The surface this binder covers is a patchwork of helices, strands and loops, where exposed hydrophobic side chains sit among charged ones. It belongs to a KilA-N domain-containing protein from Betaproteobacteria, and the sequence shown may be just one domain of it. The binder is a nanobody, numbered sequentially rather than by an antibody scheme.

Target: MWARTALVTRTYPATGQALTFRADGWFNMTAAAQAFGRRLDNFWILPTTAEYLGALRESLKISELSTTKRGHHGGTWAHPKLAVFFARWLDVKFSVWCDMVIEELVRGATPSSDAFKGPSALGHSQPGFAAKH

Starting binder: QVQLVESGGGLVQAGGSLRLSCAASGSDFIIPAMGWYRQAPGKQRELVAAITDSGITNYADSVKGRFTLSRDNAKNTVYLQMNSLKPEDTAVYYCNVISNQAYWGQGTQVTVSS

Structure prediction before any mutation:
């Protein structure tokens, strides 16, 4: 159906690193921080992170922007809207790539309506990114 | 969903101390980062201190050297030791989960008289 919890792996072209997303666009922040040699703690402790999360939660009226799981393949997973902000903290070019991947995944998970003419299949603002049908 | 309960506020004279507690309960989970915020009348809520599950801390400049944040992961509880209190520390103090921004509790009033 629309949302899937299956894992999707995409290779970041600039580094060849494999990054893991959920099919609904959620992103493994722990694995990404490790891949860039950064500590996720340093993201959480920033005052700007707290400000952004508060504003995002209030603006979107969503209750959960991240979730942390223990065990095998555990870590902190970010809502699509948080993931891009987090990715920018790691690297600007990486954040652009993450935004493109997340957009692709979210579009594929949304029940398609040919009557809805939002950004359209080819109307994405991201350079070089095109929705597949 | 995390439930948060603040306690330990009260009235104290300038130069005094208070220890605030924030108990977290809810589903079985790890809380990667917790924070104490405060809101004085007519002002926006501000982050005062933050701590990660590994114990890394950060403090607002206005409280550095006076406030100490600690964490007991086994009890899912965070403590804010406030020393050398000043009248400008008067506010309602709230805790929250920085990584998730769950929802705000009732807070605990801290009033510092001169």
């Amino acid at each position: 159906m629309w949302a899937r919890t299956a894992l999707v792996t995409r290779t970041y072209p600039a580094t060849g690193q494999a990054l893991t997303f959920r099919a609904d666009g959620w992103f493994n922040m722990t694995a990404a921080a490790q891949a860039f040699g950064r500590r996720l703690d340093n993201f959480w402790i920033l005052p700007t992170t707290a400000e952004y999360l508060g504003a995002l939660r209030e603006s979107l009226k969503i209750s959960e922007l991240s979730t942390t799981k223990r065990g095998h393949h555990g870590g902190t997973w970010a809502h699509p809207k948080l993931a891009v902000f987090f990715a920018r903290w790691l690297d600007v070019k990486f954040s652009v790539w993450c935004d493109m991947v997340i957009e692709e995944l979210v579009r594929g998970a949304t029940p398609s309506s040919d009557a809805f003419k939002g950004p359209s299949a080819l109307g994405h603002s991201q350079p070089g990114f095109a929705a597949k049908h | 969903q995390v439930q948060l309960v603040e306690s330990g506020g009260g009235l104290v004279q300038a130069g005094g101390s208070l220890r605030l507690s924030c108990a977290a309960s809810g589903s079985d989970f790890i809380i990667p980062a917790m924070g104490w915020y405060r809101q004085a009348p007519g002002k926006q809520r501000e982050l005062v201190a933050a701590i990660t599950d590994s114990g890394i801390t950060n403090y607002a400049d206005s409280v550095k050297g006076r406030f100490t944040l600690s964490r007991d992961n086994a009890k899912n509880t965070v403590y804010l030791q406030m020393n050398s209190l000043k009248p400008e520390d008067t506010a309602v103090y709230y805790c929250n989960v920085i990584s998730n921004q769950a929802y705000w509790g009732q807070g605990t009033q801290v009033t510092v008289s001169s």

Nothing here is measured experimentally; all structures and effects on binding are computational predictions.

At the start, the binder's CDR1 loop lies against the target's Trp44 and Arg70. CDR2 covers the target's Asp41 and Ile45, while CDR3 reaches from target Trp44 and Ala50 to Arg57 and the stretch from Glu64 to Ser66. Each trial alters the running best, initially this starting binder, and is compared with it.

## Trial 1: Ala102Val

The binder's Ala102, in CDR3, hydrogen-bonds through its backbone to the target's Arg57. Valine here is expected to help greatly, and the variant becomes the running best.

Val102 keeps that bond and adds contact with target Leu53. Nearby, binder Ile98 gains contact with target Trp44 and Leu53, and binder Asn100 bonds to the backbone of target Ser63. Binder Ile30 and Ser99 lose touch with target Arg70 and Trp44, respectively. The larger side chain probably buries hydrophobic helix surface that alanine leaves uncovered.

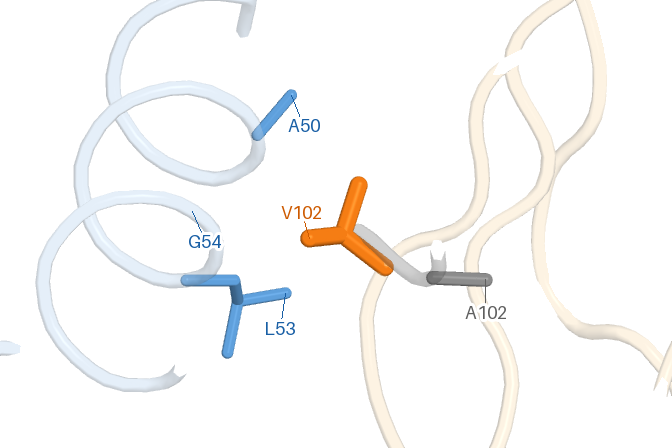
Ala102Val near target Ala50, Leu53 and Gly54, with the old binder laid onto the new pose, the old side chain gray, the new one orange and target residues blue. Here and below, any dashes link polar atoms that lie close in one sampled model; some don't hold up in repeat predictions, and the text doesn't count them.

## Trial 2: Pro32His

In CDR1, the binder's Pro32 rests against the target's Trp44. Replacing it with histidine is expected to hurt badly, so proline stays.

The variant cannot be placed on the target with confidence, leaving no new contacts to interpret. Histidine is larger and more polar, and it frees a backbone that proline restrains, but which difference matters is unclear.

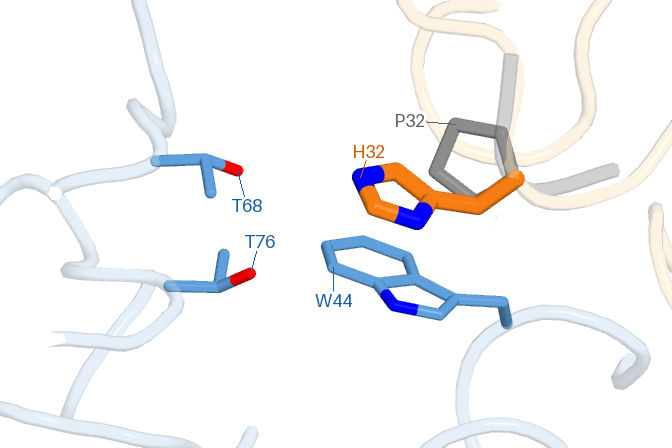
Pro32His laid onto the earlier design's pose, beside target Trp44, Thr68 and Thr76.

## Trial 3: Thr52Ile

The binder's Thr52, in CDR2, hydrogen-bonds to the target's Asp41 and touches both it and Ile45. The prediction is that isoleucine hurts severely, and it is dropped.

No reliable binding pose emerges. Isoleucine retains threonine's branched shape but lacks its hydroxyl, so it plausibly crowds the target's carboxylate while depriving it of a partner.

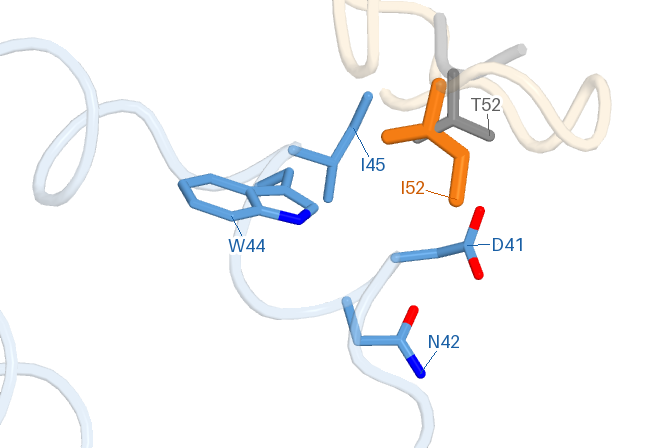
Thr52Ile laid onto the earlier design's pose, among target Asp41, Asn42, Trp44 and Ile45.

## Trial 4: Ser54Arg

Ser54, also in the binder's CDR2, makes its own hydrogen bond to the target's Asp41. Arginine is expected to help, and it joins Val102 in the running best.

Arg54 forms a salt bridge with target Asp41, although it also approaches the positively charged target Arg39, and binder Thr52 loses contact with target Ile45. The attraction to the aspartate seems to outweigh these costs.

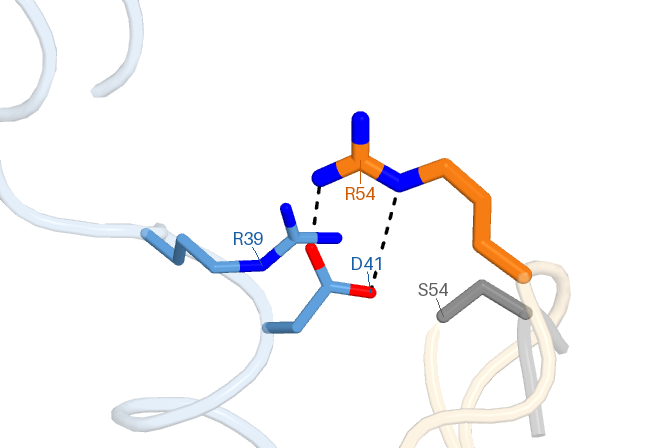
Ser54Arg beside target Arg39 and Asp41.

## Trial 5: Pro32His with Arg54 present

The binder's Pro32, still against the target's Trp44, is now replaced in the design carrying Arg54. Once more histidine is expected to hurt a great deal, and the running best stands.

The pose is again uncertain, so the added arginine in CDR2 does not appear to compensate for this CDR1 substitution.

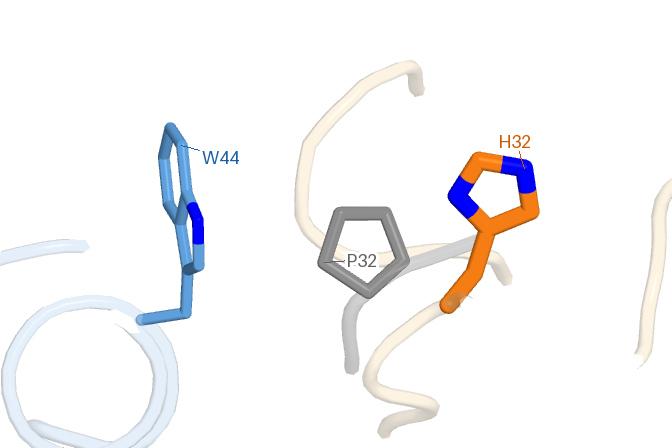
Pro32His next to target Trp44.

## Trial 6: Asn58Phe

The binder's Asn58, in CDR2, lies against the target's Ile45 and hydrogen-bonds to its backbone. Phenylalanine is expected to hurt sharply and is not kept.

The model finds no dependable placement for this variant. A hydrophobic ring might seem a natural neighbor for isoleucine, but its rigid bulk may not fit here, and it cannot replace the hydrogen bond.

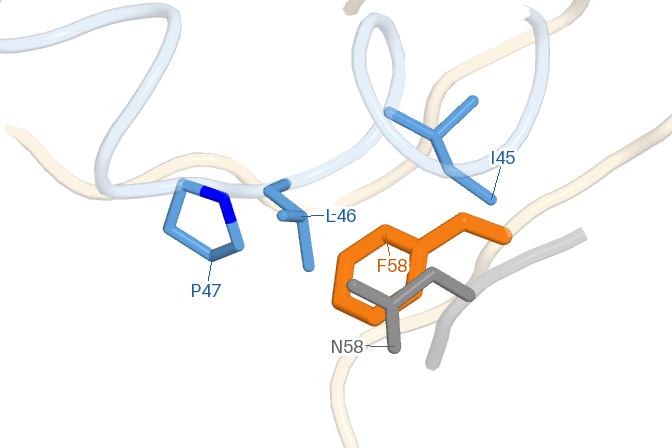
Asn58Phe near target Ile45, Leu46 and Pro47.

## Trial 7: Pro32His + Ile56Lys

The binder's Pro32 touches the target's Trp44, and its Ile56, in CDR2, touches the target's Asp41. Together the substitutions are expected to hurt heavily, and neither is carried forward.

There is no trustworthy pose to inspect. Lysine could in principle pair with the aspartate, but His32 alone already gives this outcome, so the effect of Lys56 remains unknown.

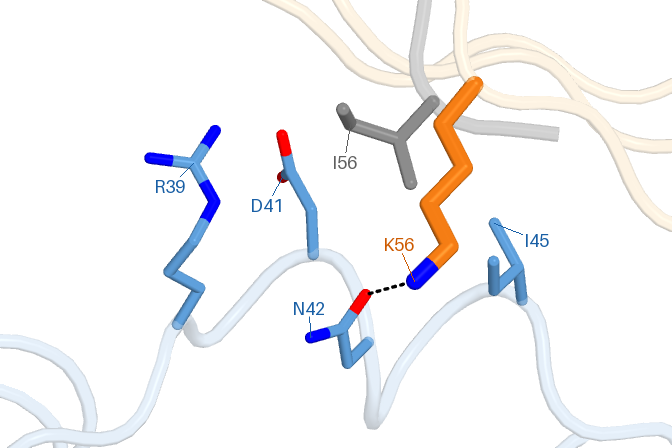
Ile56Lys near target Arg39, Asp41, Asn42 and Ile45.

## Trial 8: Asn58Arg

Arginine replaces the binder's Asn58, which meets both the side chain and the backbone of the target's Ile45. Little change in binding is expected, and the running best keeps asparagine.

Arg58 still touches target Ile45 but gives up the hydrogen bond, while binder Ile30 gains contact with target Thr68 and Arg70. That bond therefore looks dispensable, and length alone seems no obstacle. The contrast with phenylalanine suggests that this site accepts a flexible, polar side chain more readily than a rigid ring.

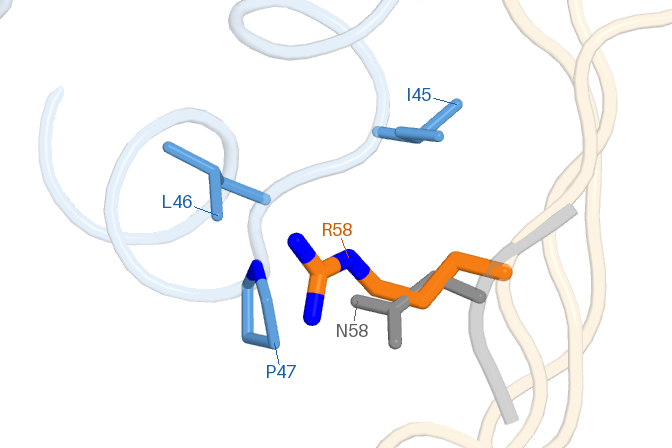
Asn58Arg near target Ile45, Leu46 and Pro47.

## Trial 9: Ile30Lys

The binder's Ile30, in CDR1, only grazes the target's Thr68. Lysine is expected neither to help nor to hurt, so isoleucine remains.

Lys30 is just as loosely engaged with that threonine. The position probably lies at the rim of the interface, where a charge can remain in water at little cost.

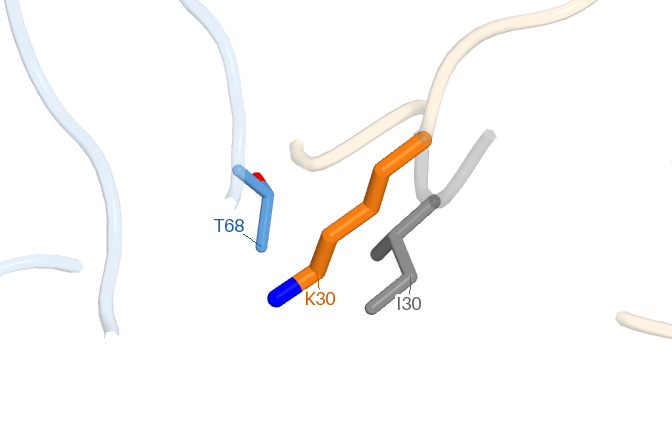
Ile30Lys near target Thr68.

## Trial 10: Ser99Leu

In CDR3, the backbone of the binder's Ser99 hydrogen-bonds to the target's Ser66. A leucine here is expected to hurt, and serine is retained.

Leu99 preserves the bond and gains nothing, so the contacts do not explain the setback. Perhaps serine better supports the loop's shape, or leucine leaves hydrophobic surface exposed.

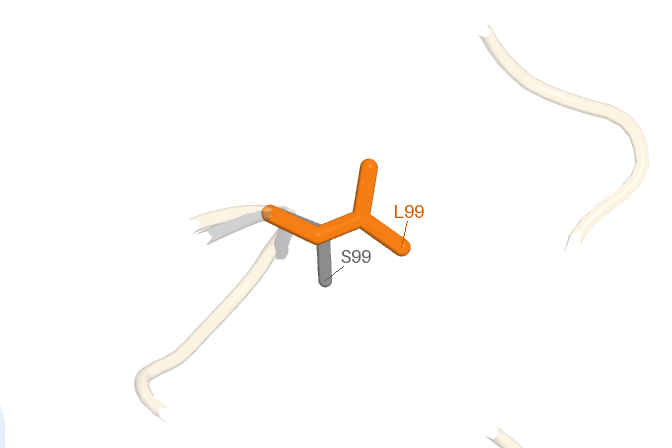
Ser99Leu, with no target residue close enough to be drawn.

## Trial 11: Ile51Tyr + Asn58Phe

Within CDR2, the binder's Ile51 brushes the target's Ile45, while its Asn58 touches that residue and bonds to its backbone. This pair is expected to hurt greatly and is set aside.

The variant has no convincing pose. Phe58 does the same by itself, so all that can be said of Tyr51 is that it offers no rescue.

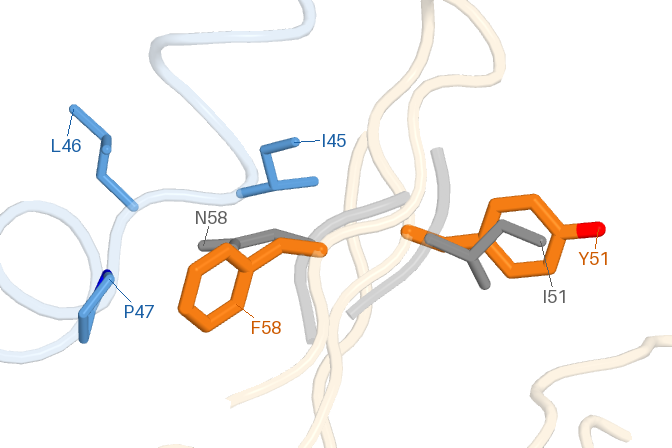
Ile51Tyr + Asn58Phe laid onto the earlier design's pose, near target Ile45, Leu46 and Pro47.

## Trial 12: Gln101Arg

The binder's Gln101, in CDR3, lies along the target's Arg57 and hydrogen-bonds both to it and to the backbone of target Ser63. Arginine is expected to hurt severely, leaving the running best unchanged.

Arg101 still touches target Arg57, but two positive charges now sit together and the glutamine's hydrogen bonds are gone. Binder Ser99 and Asn100 also lose their backbone bonds to target Ser66. Repulsion probably shifts the loop, spreading the damage beyond the substituted position.

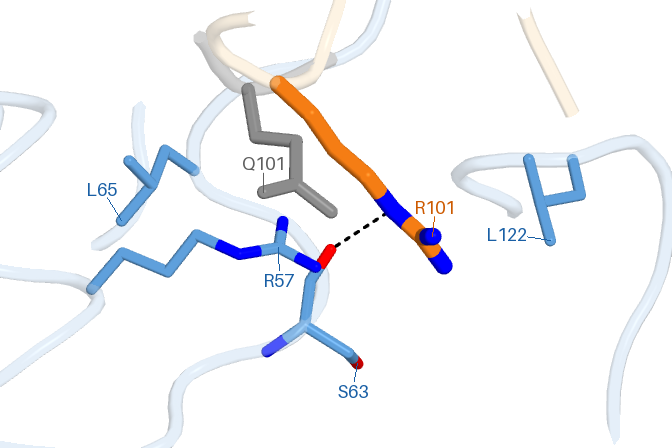
Gln101Arg among target Arg57, Ser63, Leu65 and Leu122.

## Trial 13: Thr52Ile + Asn58Tyr

The binder's Thr52 and Asn58 hydrogen-bond to the target's Asp41 and Ile45 backbone, respectively, and each touches its partner. Changing both is expected to hurt badly, and the originals stay.

No pose can be assigned confidently. Tyrosine may share phenylalanine's difficulty at position 58, but Ile52 was already very damaging alone, so the ring cannot be blamed separately.

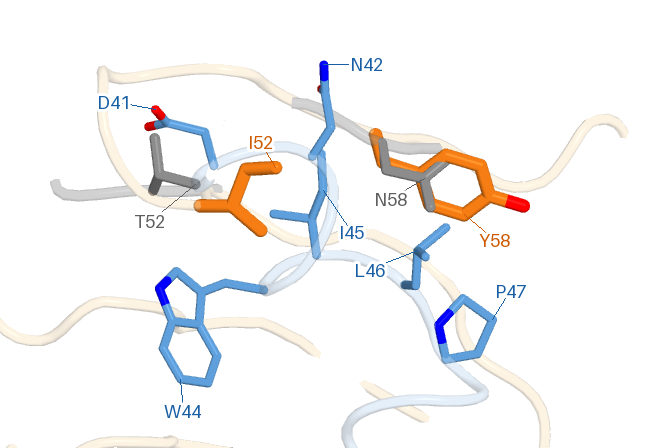
Thr52Ile + Asn58Tyr laid onto the earlier design's pose, near target Asp41, Trp44, Ile45 and Pro47.

## Trial 14: Pro32His + Thr57Asp

The binder's Pro32 sits against the target's Trp44, while its Thr57, in CDR2, makes only glancing contact with target Ile45. The combination is expected to help, and both substitutions enter the running best.

His32 touches target Trp44 and also reaches Thr76, whereas Asp57 remains marginal to the interface. Binder Ile30 gains contact with target Thr68, binder Thr52 returns to target Ile45, and binder Gln101 loses its bond to target Arg57 but gains one to the Ile62 backbone. Binder Arg54 leaves both its salt bridge with target Asp41 and its uneasy position near target Arg39.

Only Asp57 separates this design from that of trial 5, yet its contacts do not explain the reversal. It might act indirectly, through CDR2's shape or charge. Since it is never tried alone, the gain over the running best belongs to the pair.

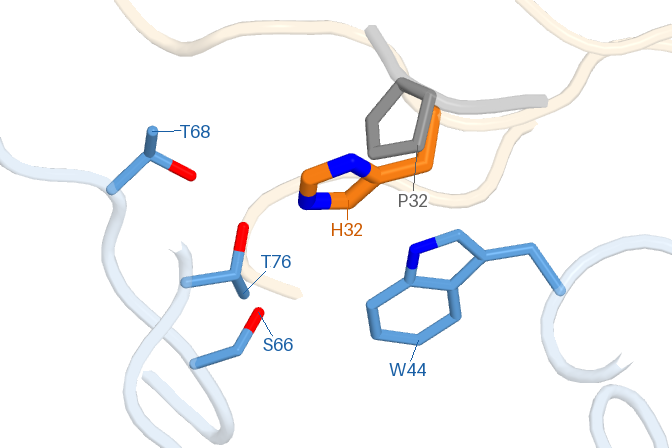
Pro32His beside target Trp44, Ser66, Thr68 and Thr76.

## Trial 15: Phe29Trp

The binder's Phe29, in CDR1, has no consistent contact with the target. Tryptophan is expected to make essentially no difference and is not adopted.

Trp29 reaches target Glu64, but binder Asn100 loses contact with it, and binder Ile56 loses target Arg39. Binder Arg54 regains its salt bridge, and binder Gln101 swaps its bond to the target's Ile62 backbone for one to target Arg57. These gains and losses apparently cancel.

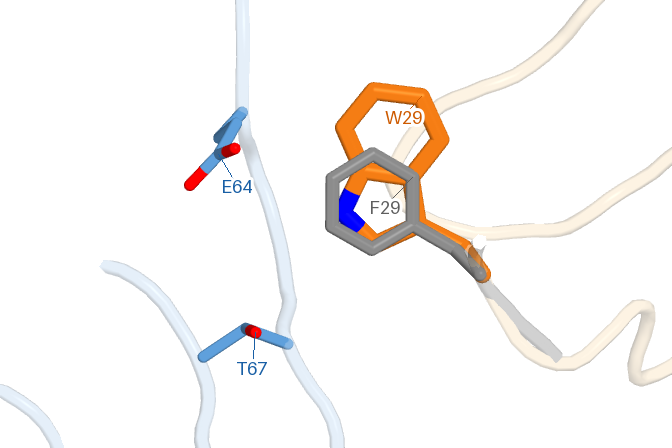
Phe29Trp near target Glu64 and Thr67.

## What this target wants from a binder

The overall best design comes from trial 14 and carries Pro32His + Ser54Arg + Thr57Asp + Ala102Val. Its modelled interface is confident, and it is predicted to bind far better than the start.

Final binder: QVQLVESGGGLVQAGGSLRLSCAASGSDFIIHAMGWYRQAPGKQRELVAAITDRGIDNYADSVKGRFTLSRDNAKNTVYLQMNSLKPEDTAVYYCNVISNQVYWGQGTQVTVSS

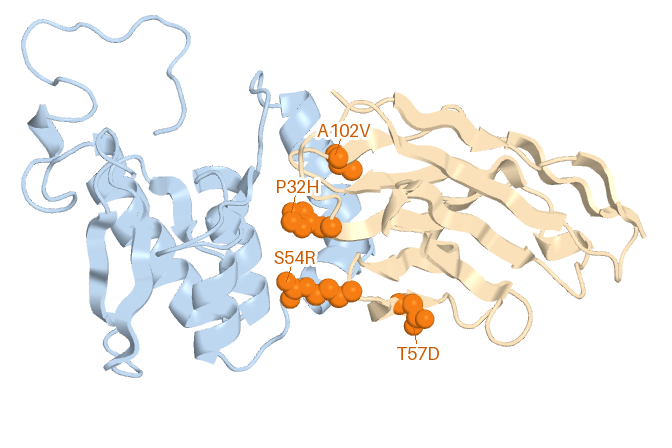
The whole final complex, with the target pale blue, the binder pale orange and the side chains that differ from the start as orange spheres.

The predictions favor hydrophobic cover for the target's helical surface. Binder Ile98 spans target Trp44, Ala50 and Leu53, and binder Val102, the largest single gain, adds cover over target Leu53. Binder Ala33 and His32 also meet target Trp44, though histidine is favored only alongside Asp57. The binder's framework residues Tyr37 and Leu47 rest on target Pro47.

Around the target's Asp41, the predictions favor hydrogen-bond donors. Binder position 52 does better with threonine than isoleucine. Arginine improves on serine at 54, although its salt bridge is absent from the final model. Against target Ile45, binder position 58 accepts asparagine or arginine.

In CDR3, the favored arrangement keeps a small serine at 99, backbone bonds from binder Ser99 and Asn100 to target Ser66, and a neutral glutamine at 101 beside target Arg57. Binder positions 29 and 30 tolerate the replacements tried but gain nothing from them.

The predictions argue against isoleucine at binder position 52, phenylalanine at 58, leucine at 99, histidine at 32 on its own, and a positive charge at 101 facing the target's Arg57.